Designing a minibinder against a MOSC domain-containing protein

A lone tryptophan, with leucine and proline nearby, marks the site on this target, a MOSC domain-containing protein from Actinomycetota. All structures and effects on binding here are computed, judged from predicted interfaces rather than measured.

Target: MAYLLKIWTKSGRKNHMDSHESIESITGKGLAGCVGGKSKNRQITVLSLKAWSEAQEEIGQQLGPVNRRANFLVDDIDLANSKGKILLVGDLKIEITGETKPCAQMDKLHQGLREALKPHWRGGVTGKILNSCCVTVGDQVNIFD

Starting binder: MRRSEIRARIETLYIAIQSARRRARETDVPVLRSMYYELIEEFRRSRLRHIELLANSPESDDN

The predicted pose of the binder on its target:
Amino acid sequence: MAYLLKIWTKSGRKNHMDSHESIESITGKGLAGCVGGKSKNRQITVLSLKAWSEAQEEIGQQLGPVNRRANFLVDDIDLANSKGKILLVGDLKIEITGETKPCAQMDKLHQGLREALKPHWRGGVTGKILNSCCVTVGDQVNIFD
Amino acid sequence: MRRSEIRARIETLYIAIQSARRRARETDVPVLRSMYYELIEEFRRSRLRHIELLANSPESDDN
Repeated sequence: MAYLLKIWTKSGRKNHMDSHESIESITGKGLAGCVGGKSKNRQITVLSLKAWSEAQEEIGQQLGPVNRRANFLVDDIDLANSKGKILLVGDLKIEITGETKPCAQMDKLHQGLREALKPHWRGGVTGKILNSCCVTVGDQVNIFD
Repeated sequence: MRRSEIRARIETLYIAIQSARRRARETDVPVLRSMYYELIEEFRRSRLRHIELLANSPESDDN
């Protein structure tokens, strides 16, 4: 059984992420709050703790997953090749739109991190918010076709 | 926040803590185990805050 472990949003400050115990989703837009620079297919990003930790193990590091700057951290759920699937987080339905491709910013944190995140979509997934509701840390997470 | 919502959060966090403890014990990946222990401590602190919030919450909100 997979659970929602963390909720993060970007603050107005560079490199800072706000942590939340619960948050509202907004259909077609994303999570409530100060958000900028959104595309239709990247309203939210989701990271697997297992995938992140495996990348850390490979490069000999223990960088916290907050450094990926994703919105949701989920535990043991397989996000690889999941485009078009529905991620259910509590009552929230997210259509997965593709992988969150790692960029050069990851190598600024630690050389080799970008490459360690490329296999099996370890860098996470992008998605569309399909409904407005409240989600809370500890909510169950499931993935469906 | 209503008392019923606070109670639900306390229960949800308890379940998440128990699940995270199980996963920490089951994994052979040291980094993953360490990250679960960090999350467990964060969940425990949050749960304690909600228990304190419930203790200080007016009983008129008990739905």

The binder's first helix lies across target Tyr3 and brings Arg23 to the target's acidic pair, Asp75 and Asp76. Its second helix sets Val31, Leu32, Met35 and Tyr36 along the target helix bearing Leu49 and Trp52, then continues past target Leu5 and Lys6 toward target Glu21. Every mutation is in the binder, and the starting design is the first running best.

(1) Upon Met35Tyr + Leu39Phe, the complex is predicted to form less readily. Tyr35 adds hydrogen bonds to target Trp52 and the Leu63 backbone, and Phe39 reaches target Leu49 and Leu73. However, binder Val31 loses target Gln56 and binder His50 loses target Glu21, so the two rings together may seat the helix less well.

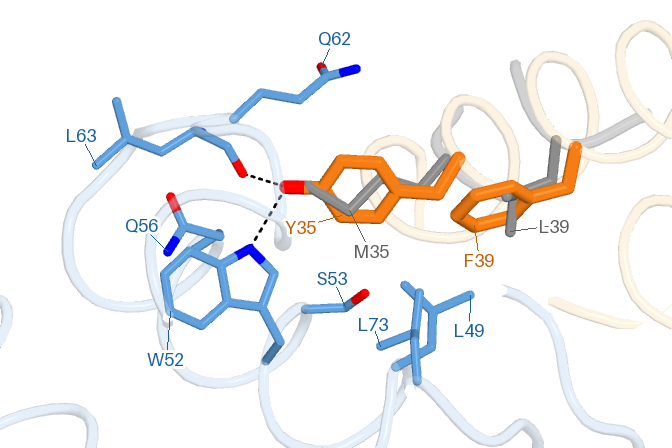
Met35Tyr + Leu39Phe near target Leu49, Trp52, Leu63 and Leu73, with old side chains gray, new ones orange and target residues blue. Dashes in these pictures mark polar contacts in a single prediction; the text follows the consensus of the predictions, so the two can differ.

(2) Relative to the running best, Tyr36Gly + Leu39Asn + Glu42Gln is expected to bind far worse. These positions give up packing against target Leu49, Asp75 and Leu5, along with a salt bridge to target Lys6. The binder adopts a different pose, probably because the middle of its second helix has little left to hold it.

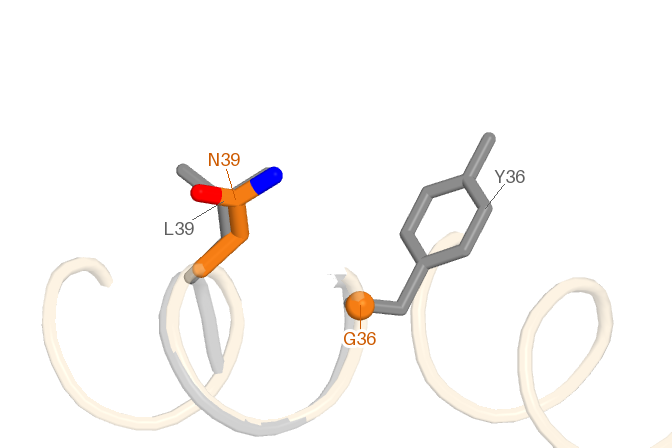
Tyr36Gly + Leu39Asn, with the old binder laid onto the new pose.

(3) Consider Arg23His + Pro30Ala + Leu32Glu, which worsens predicted binding. Arg23 forms salt bridges to the target's acidic pair and a hydrogen bond to its Met1 backbone, whereas the shorter, mostly neutral histidine only grazes the aspartates. Glu32 keeps target Leu49 and Ser53 but loses Lys50, and position 30 stays peripheral.

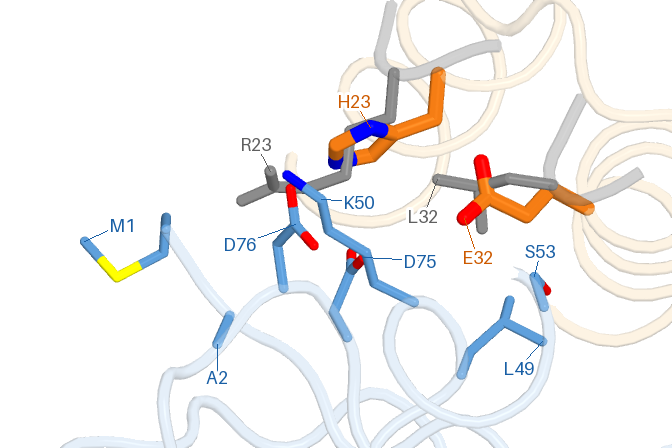
Arg23His + Leu32Glu near target Met1, Leu49, Ser53, Asp75 and Asp76.

(4) Upon Arg23His + Pro30Asp + Val31Thr, the modelled complex forms far less readily. The mutant cannot be placed reliably, so its contacts are unknown. Plausible costs are the missing arginine, an acid near target Glu57, and a hydroxyl where Val31 rests against target Ser53, Gln56, Glu57 and Gln62.

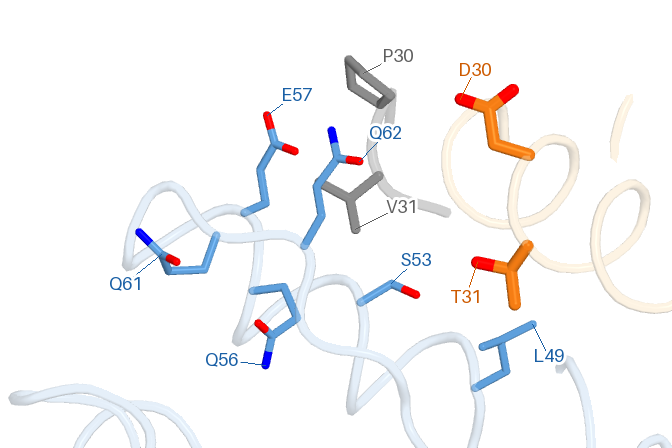
Pro30Asp + Val31Thr laid onto the earlier pose, near target Ser53, Gln56, Glu57 and Gln62.

(5) Relative to the running best, Arg23Lys + Leu32Ile + Ser46Asp is predicted to bind far worse. Lys23 preserves the salt bridges and backbone hydrogen bond, but Ile32 loses target Leu49 and Lys50. Asp46 replaces a hydrogen bond to target Glu21 with a nearby negative charge, which likely repels it.

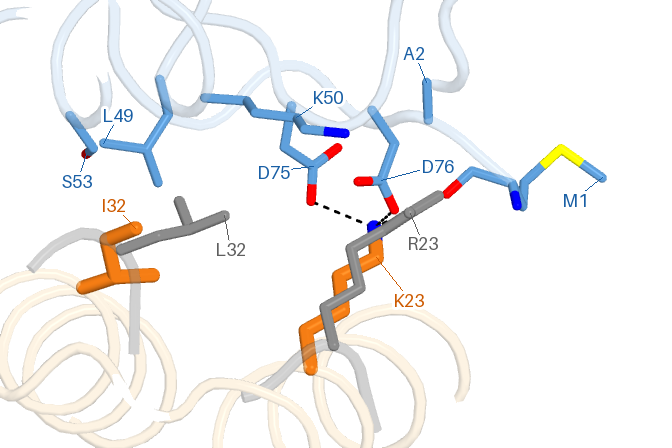
Arg23Lys + Leu32Ile near target Leu49, Lys50, Ser53, Asp75 and Asp76.

(6) Consider Pro30Lys + Leu39Lys, which greatly weakens computed binding. Leu39 lies against target Leu5 and Lys6, and lysine instead puts a positive charge beside that target lysine. Binder Arg49 and His50 also let go of target Glu21, while Lys30, like the proline, scarcely meets target Glu57.

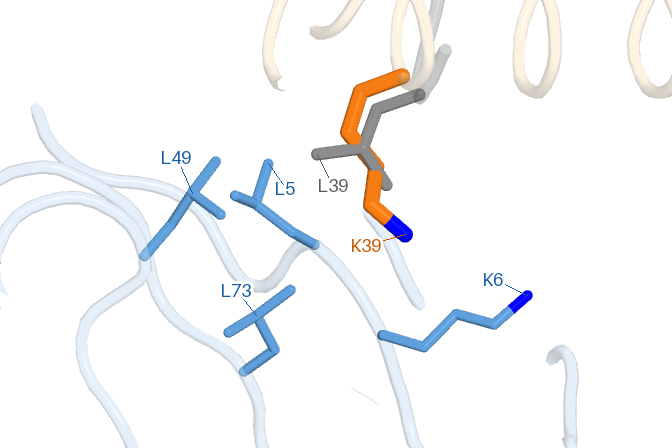
Leu39Lys near target Leu5, Lys6, Leu49 and Leu73.

(7) Upon Leu32Met + Arg49Val, the complex is expected to form far less readily. Met32 keeps only target Ser53, as isoleucine does, suggesting that leucine's shape matters beyond its hydrophobicity. Binder Val49 cannot make the arginine's salt bridge to target Glu21, and the hydrogen bond from binder His50 goes too.

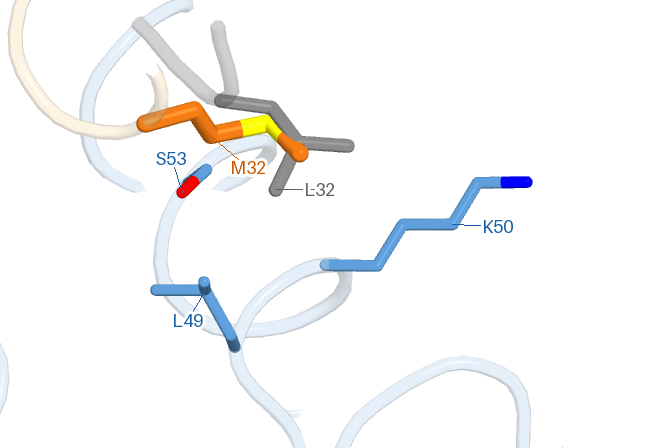
Leu32Met near target Leu49, Lys50 and Ser53.

(8) Relative to the running best, Ile15Val + Val31Gly + Tyr36Trp is modelled to bind far worse. Val15 hardly reaches target Tyr3, and Gly31 exchanges the valine's packing for a backbone hydrogen bond to target Gln62. Trp36 adds target Leu5 to the tyrosine's contacts, apparently without making up for the trimmed side chains.

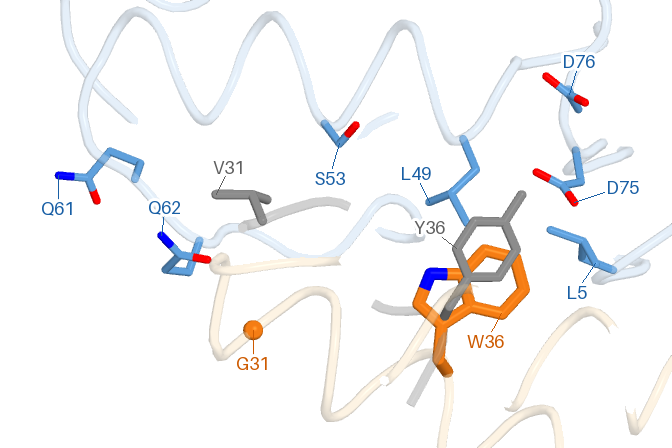
Val31Gly + Tyr36Trp near target Leu5, Leu49, Gln62 and Asp75.

(9) Consider Pro30Arg + Tyr36Ile, which sharply worsens predicted binding. No dependable pose emerges, so contacts cannot explain the result. One possibility is that a short, branched isoleucine fails to span target Leu49 and Asp75 as the tyrosine does.

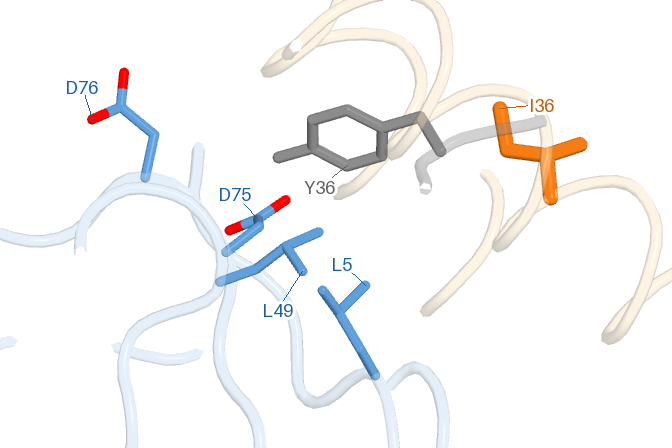
Tyr36Ile laid onto the earlier pose, near target Leu5, Leu49 and Asp75.

(10) Upon Arg9Met + Val29Glu, the computed complex forms far less readily. Again the binder's placement is uncertain. In the running best, Arg9 leans on target Thr136 and the loop residue Val29 on target Glu57, so Glu29 may bring two acids together.

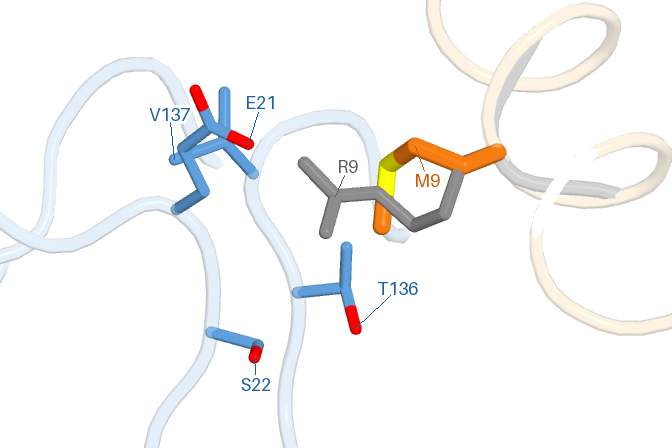
Arg9Met laid onto the earlier pose, near target Glu21 and Thr136.

(11) Relative to the running best, Ile15Glu + Ser34Asn + Phe43Lys is predicted to bind far worse. Glu15 leaves target Tyr3, Lys43 only brushes target Leu5 and Val137, and binder His50 loses target Glu21. Charged groups seem poor substitutes for nonpolar packing here, even with Asn34 gaining a hydrogen bond to target Gln62.

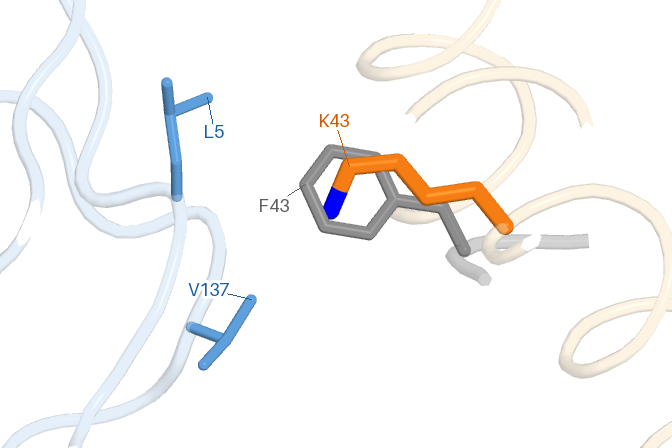
Phe43Lys near target Leu5 and Val137.

(12) Consider Arg9Tyr + Val29Thr + Pro30Ala, which leaves predicted binding about the same. Tyr9 keeps target Thr136 and adds Glu21, Thr29 eases away from target Glu57, and Ala30 has no steady partner. Binder Val31 and Met35 shed some packing. Gains and losses may cancel, and the starting design remains the running best.

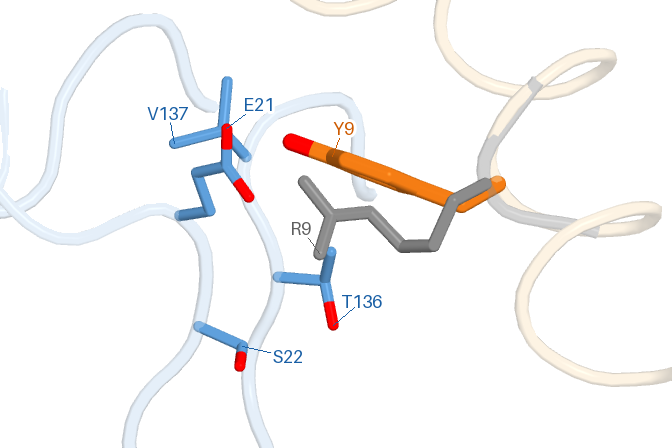
Arg9Tyr near target Glu21, Ser22, Thr136 and Val137.

(13) Upon Arg9Met + Met35Phe, the complex is predicted to form more readily. Met9 still rests on target Thr136. Phe35 retains target Leu49, Trp52, Gln62 and Pro65 and adds Ser53, Leu63 and Gly64, suggesting that a ring fills the space between helix and loop well. The earlier Tyr35 mutant may suffer from its hydroxyl or from the accompanying Phe39. Neither mutation is tested alone, and both carry forward in the new running best.

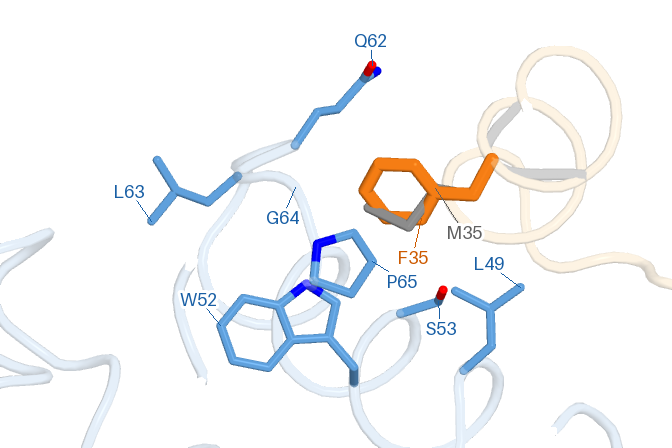
Met35Phe near target Leu49, Trp52, Ser53 and the loop from Gln62 to Pro65.

(14) Relative to the running best, Arg23Glu + Leu32Val is expected to bind far worse. Neither position keeps a steady contact, and the pose changes. Glutamate presumably is repelled by target Asp75 and Asp76, while valine may be too short to cover target Leu49, Lys50 and Ser53.

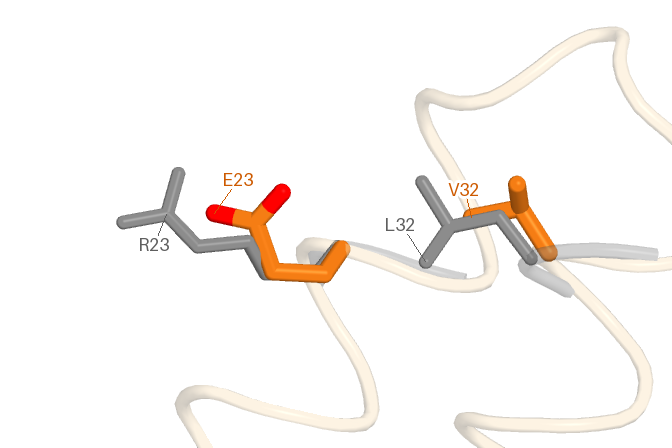
Arg23Glu + Leu32Val, with the old binder laid onto the new pose.

(15) Consider Val31Ser + Phe35Val, which greatly worsens modelled binding. Ser31 holds only target Gln62, Val35 holds only target Leu49, and binder Pro30 slips off target Glu57. The smaller side chains appear to leave much of the target's helix and adjoining loop uncovered.

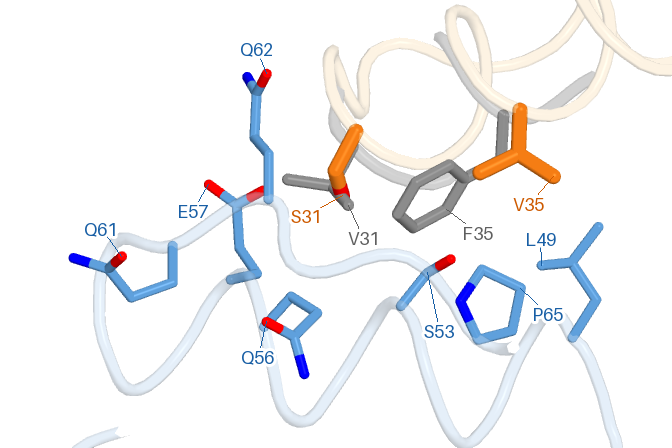
Val31Ser + Phe35Val near target Leu49, Ser53, Glu57, Gln62 and Pro65.

(16) Upon Arg23Lys + Tyr36Lys, the computed complex forms far less readily. The binder docks differently, and neither lysine finds a lasting partner. Since Lys23 reaches the target's acidic pair in mutant 5, losing the tyrosine's packing against target Leu49 and Asp75 is a reasonable suspect, though both Lys23 mutants fare badly.

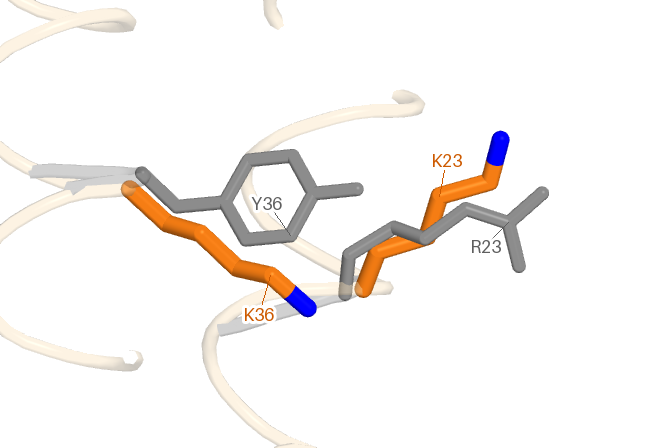
Arg23Lys + Tyr36Lys, with the old binder laid onto the new pose.

(17) Relative to the running best, Ala16Leu + Arg21Leu + Pro30Arg is predicted to bind better. Ala16 just skims target Gly138, whereas leucine settles against target Tyr3, Val137 and Gly138, plausibly filling a hydrophobic gap. Binder position 21 has no steady contact either way, and Arg30 touches target Glu57 less than the proline. Binder Phe35, Phe43 and Ser46 lose contacts with target Ser53, Val137 and Glu21 respectively. The contributions cannot be separated, and all three mutations join the running best.

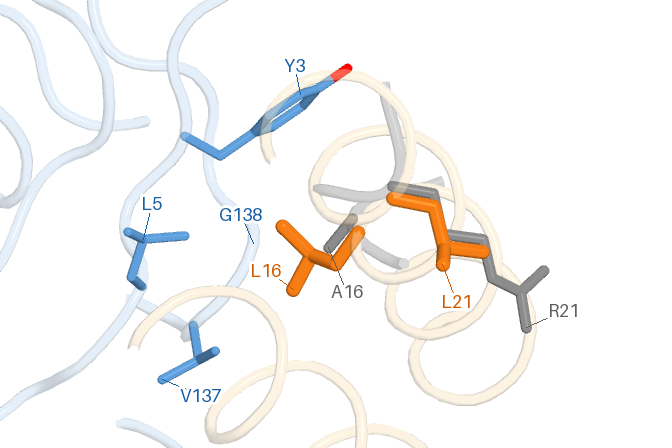
Ala16Leu + Arg21Leu, shown with target Tyr3, Leu5, Val137 and Gly138.

(18) Consider Ser19Leu + Ser34His + Ser46Lys, which leaves computed binding roughly unchanged. Leu19 adds target Asp75 to its contact with Tyr3, and His34 lies against target Gln62. Perhaps offsetting this, Lys46 approaches the like charge of target Lys6, binder Met9 loses its packing, and binder Arg23 loses its salt bridge to target Asp76. These mutations are not kept.

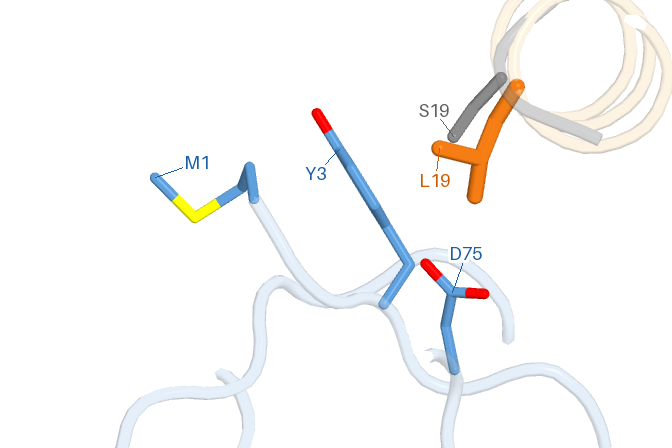
Ser19Leu near target Met1, Tyr3 and Asp75.

(19) Upon Val31Asn + Glu42Gln, the complex is predicted to form far less readily. Asn31 loses the valine's packing and backbone hydrogen bond to target Glu57, merely grazing target Gln62. Gln42 hydrogen bonds to target Lys6 and the Leu5 backbone but, being neutral, forms no salt bridge. The pose shifts, and binder Ile15 comes off target Tyr3.

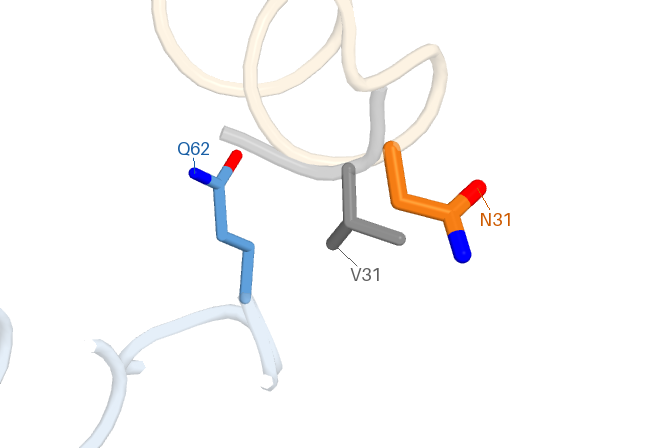
Val31Asn near target Gln62, with the old binder laid onto the new pose.

The overall best is mutant 17, carrying Arg9Met + Ala16Leu + Arg21Leu + Pro30Arg + Met35Phe. It is predicted to bind far better than the start, with a confidently modelled interface.

Final binder: MRRSEIRAMIETLYILIQSALRRARETDVRVLRSFYYELIEEFRRSRLRHIELLANSPESDDN

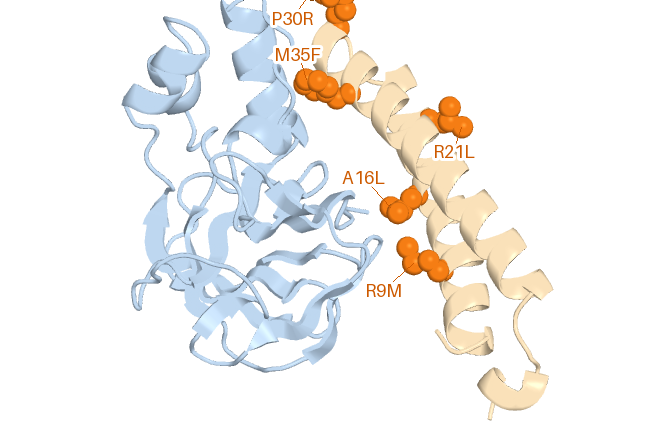
The final complex, with the target pale blue, the binder pale orange and side chains that differ from the start as orange spheres.

The predictions favor a closely fitted nonpolar face on the binder's second helix. Val31 and Leu32 cover the target helix around Ser53, Phe35 lies between target Leu49 and the Gln62 to Pro65 loop, Tyr36 spans target Leu49 and Asp75, and Leu39 and Phe43 cover target Leu5. On the first helix, they favor aliphatic bulk at Ile15 and Leu16 against target Tyr3. Around this core they favor complementary polar groups: Arg23 for target Asp75 and Asp76, Glu42 for target Lys6, and a hydrogen bond partner such as His50 for target Glu21. Binder positions 9 and 30 appear more tolerant.

Because the mutations come in groups, these preferences are inferences. The predictions argue against shrinking the core side chains or making them polar, against assuming that any hydrophobic residue can replace binder Leu32, and against placing like charges beside target Lys6, Glu21 or the acidic pair.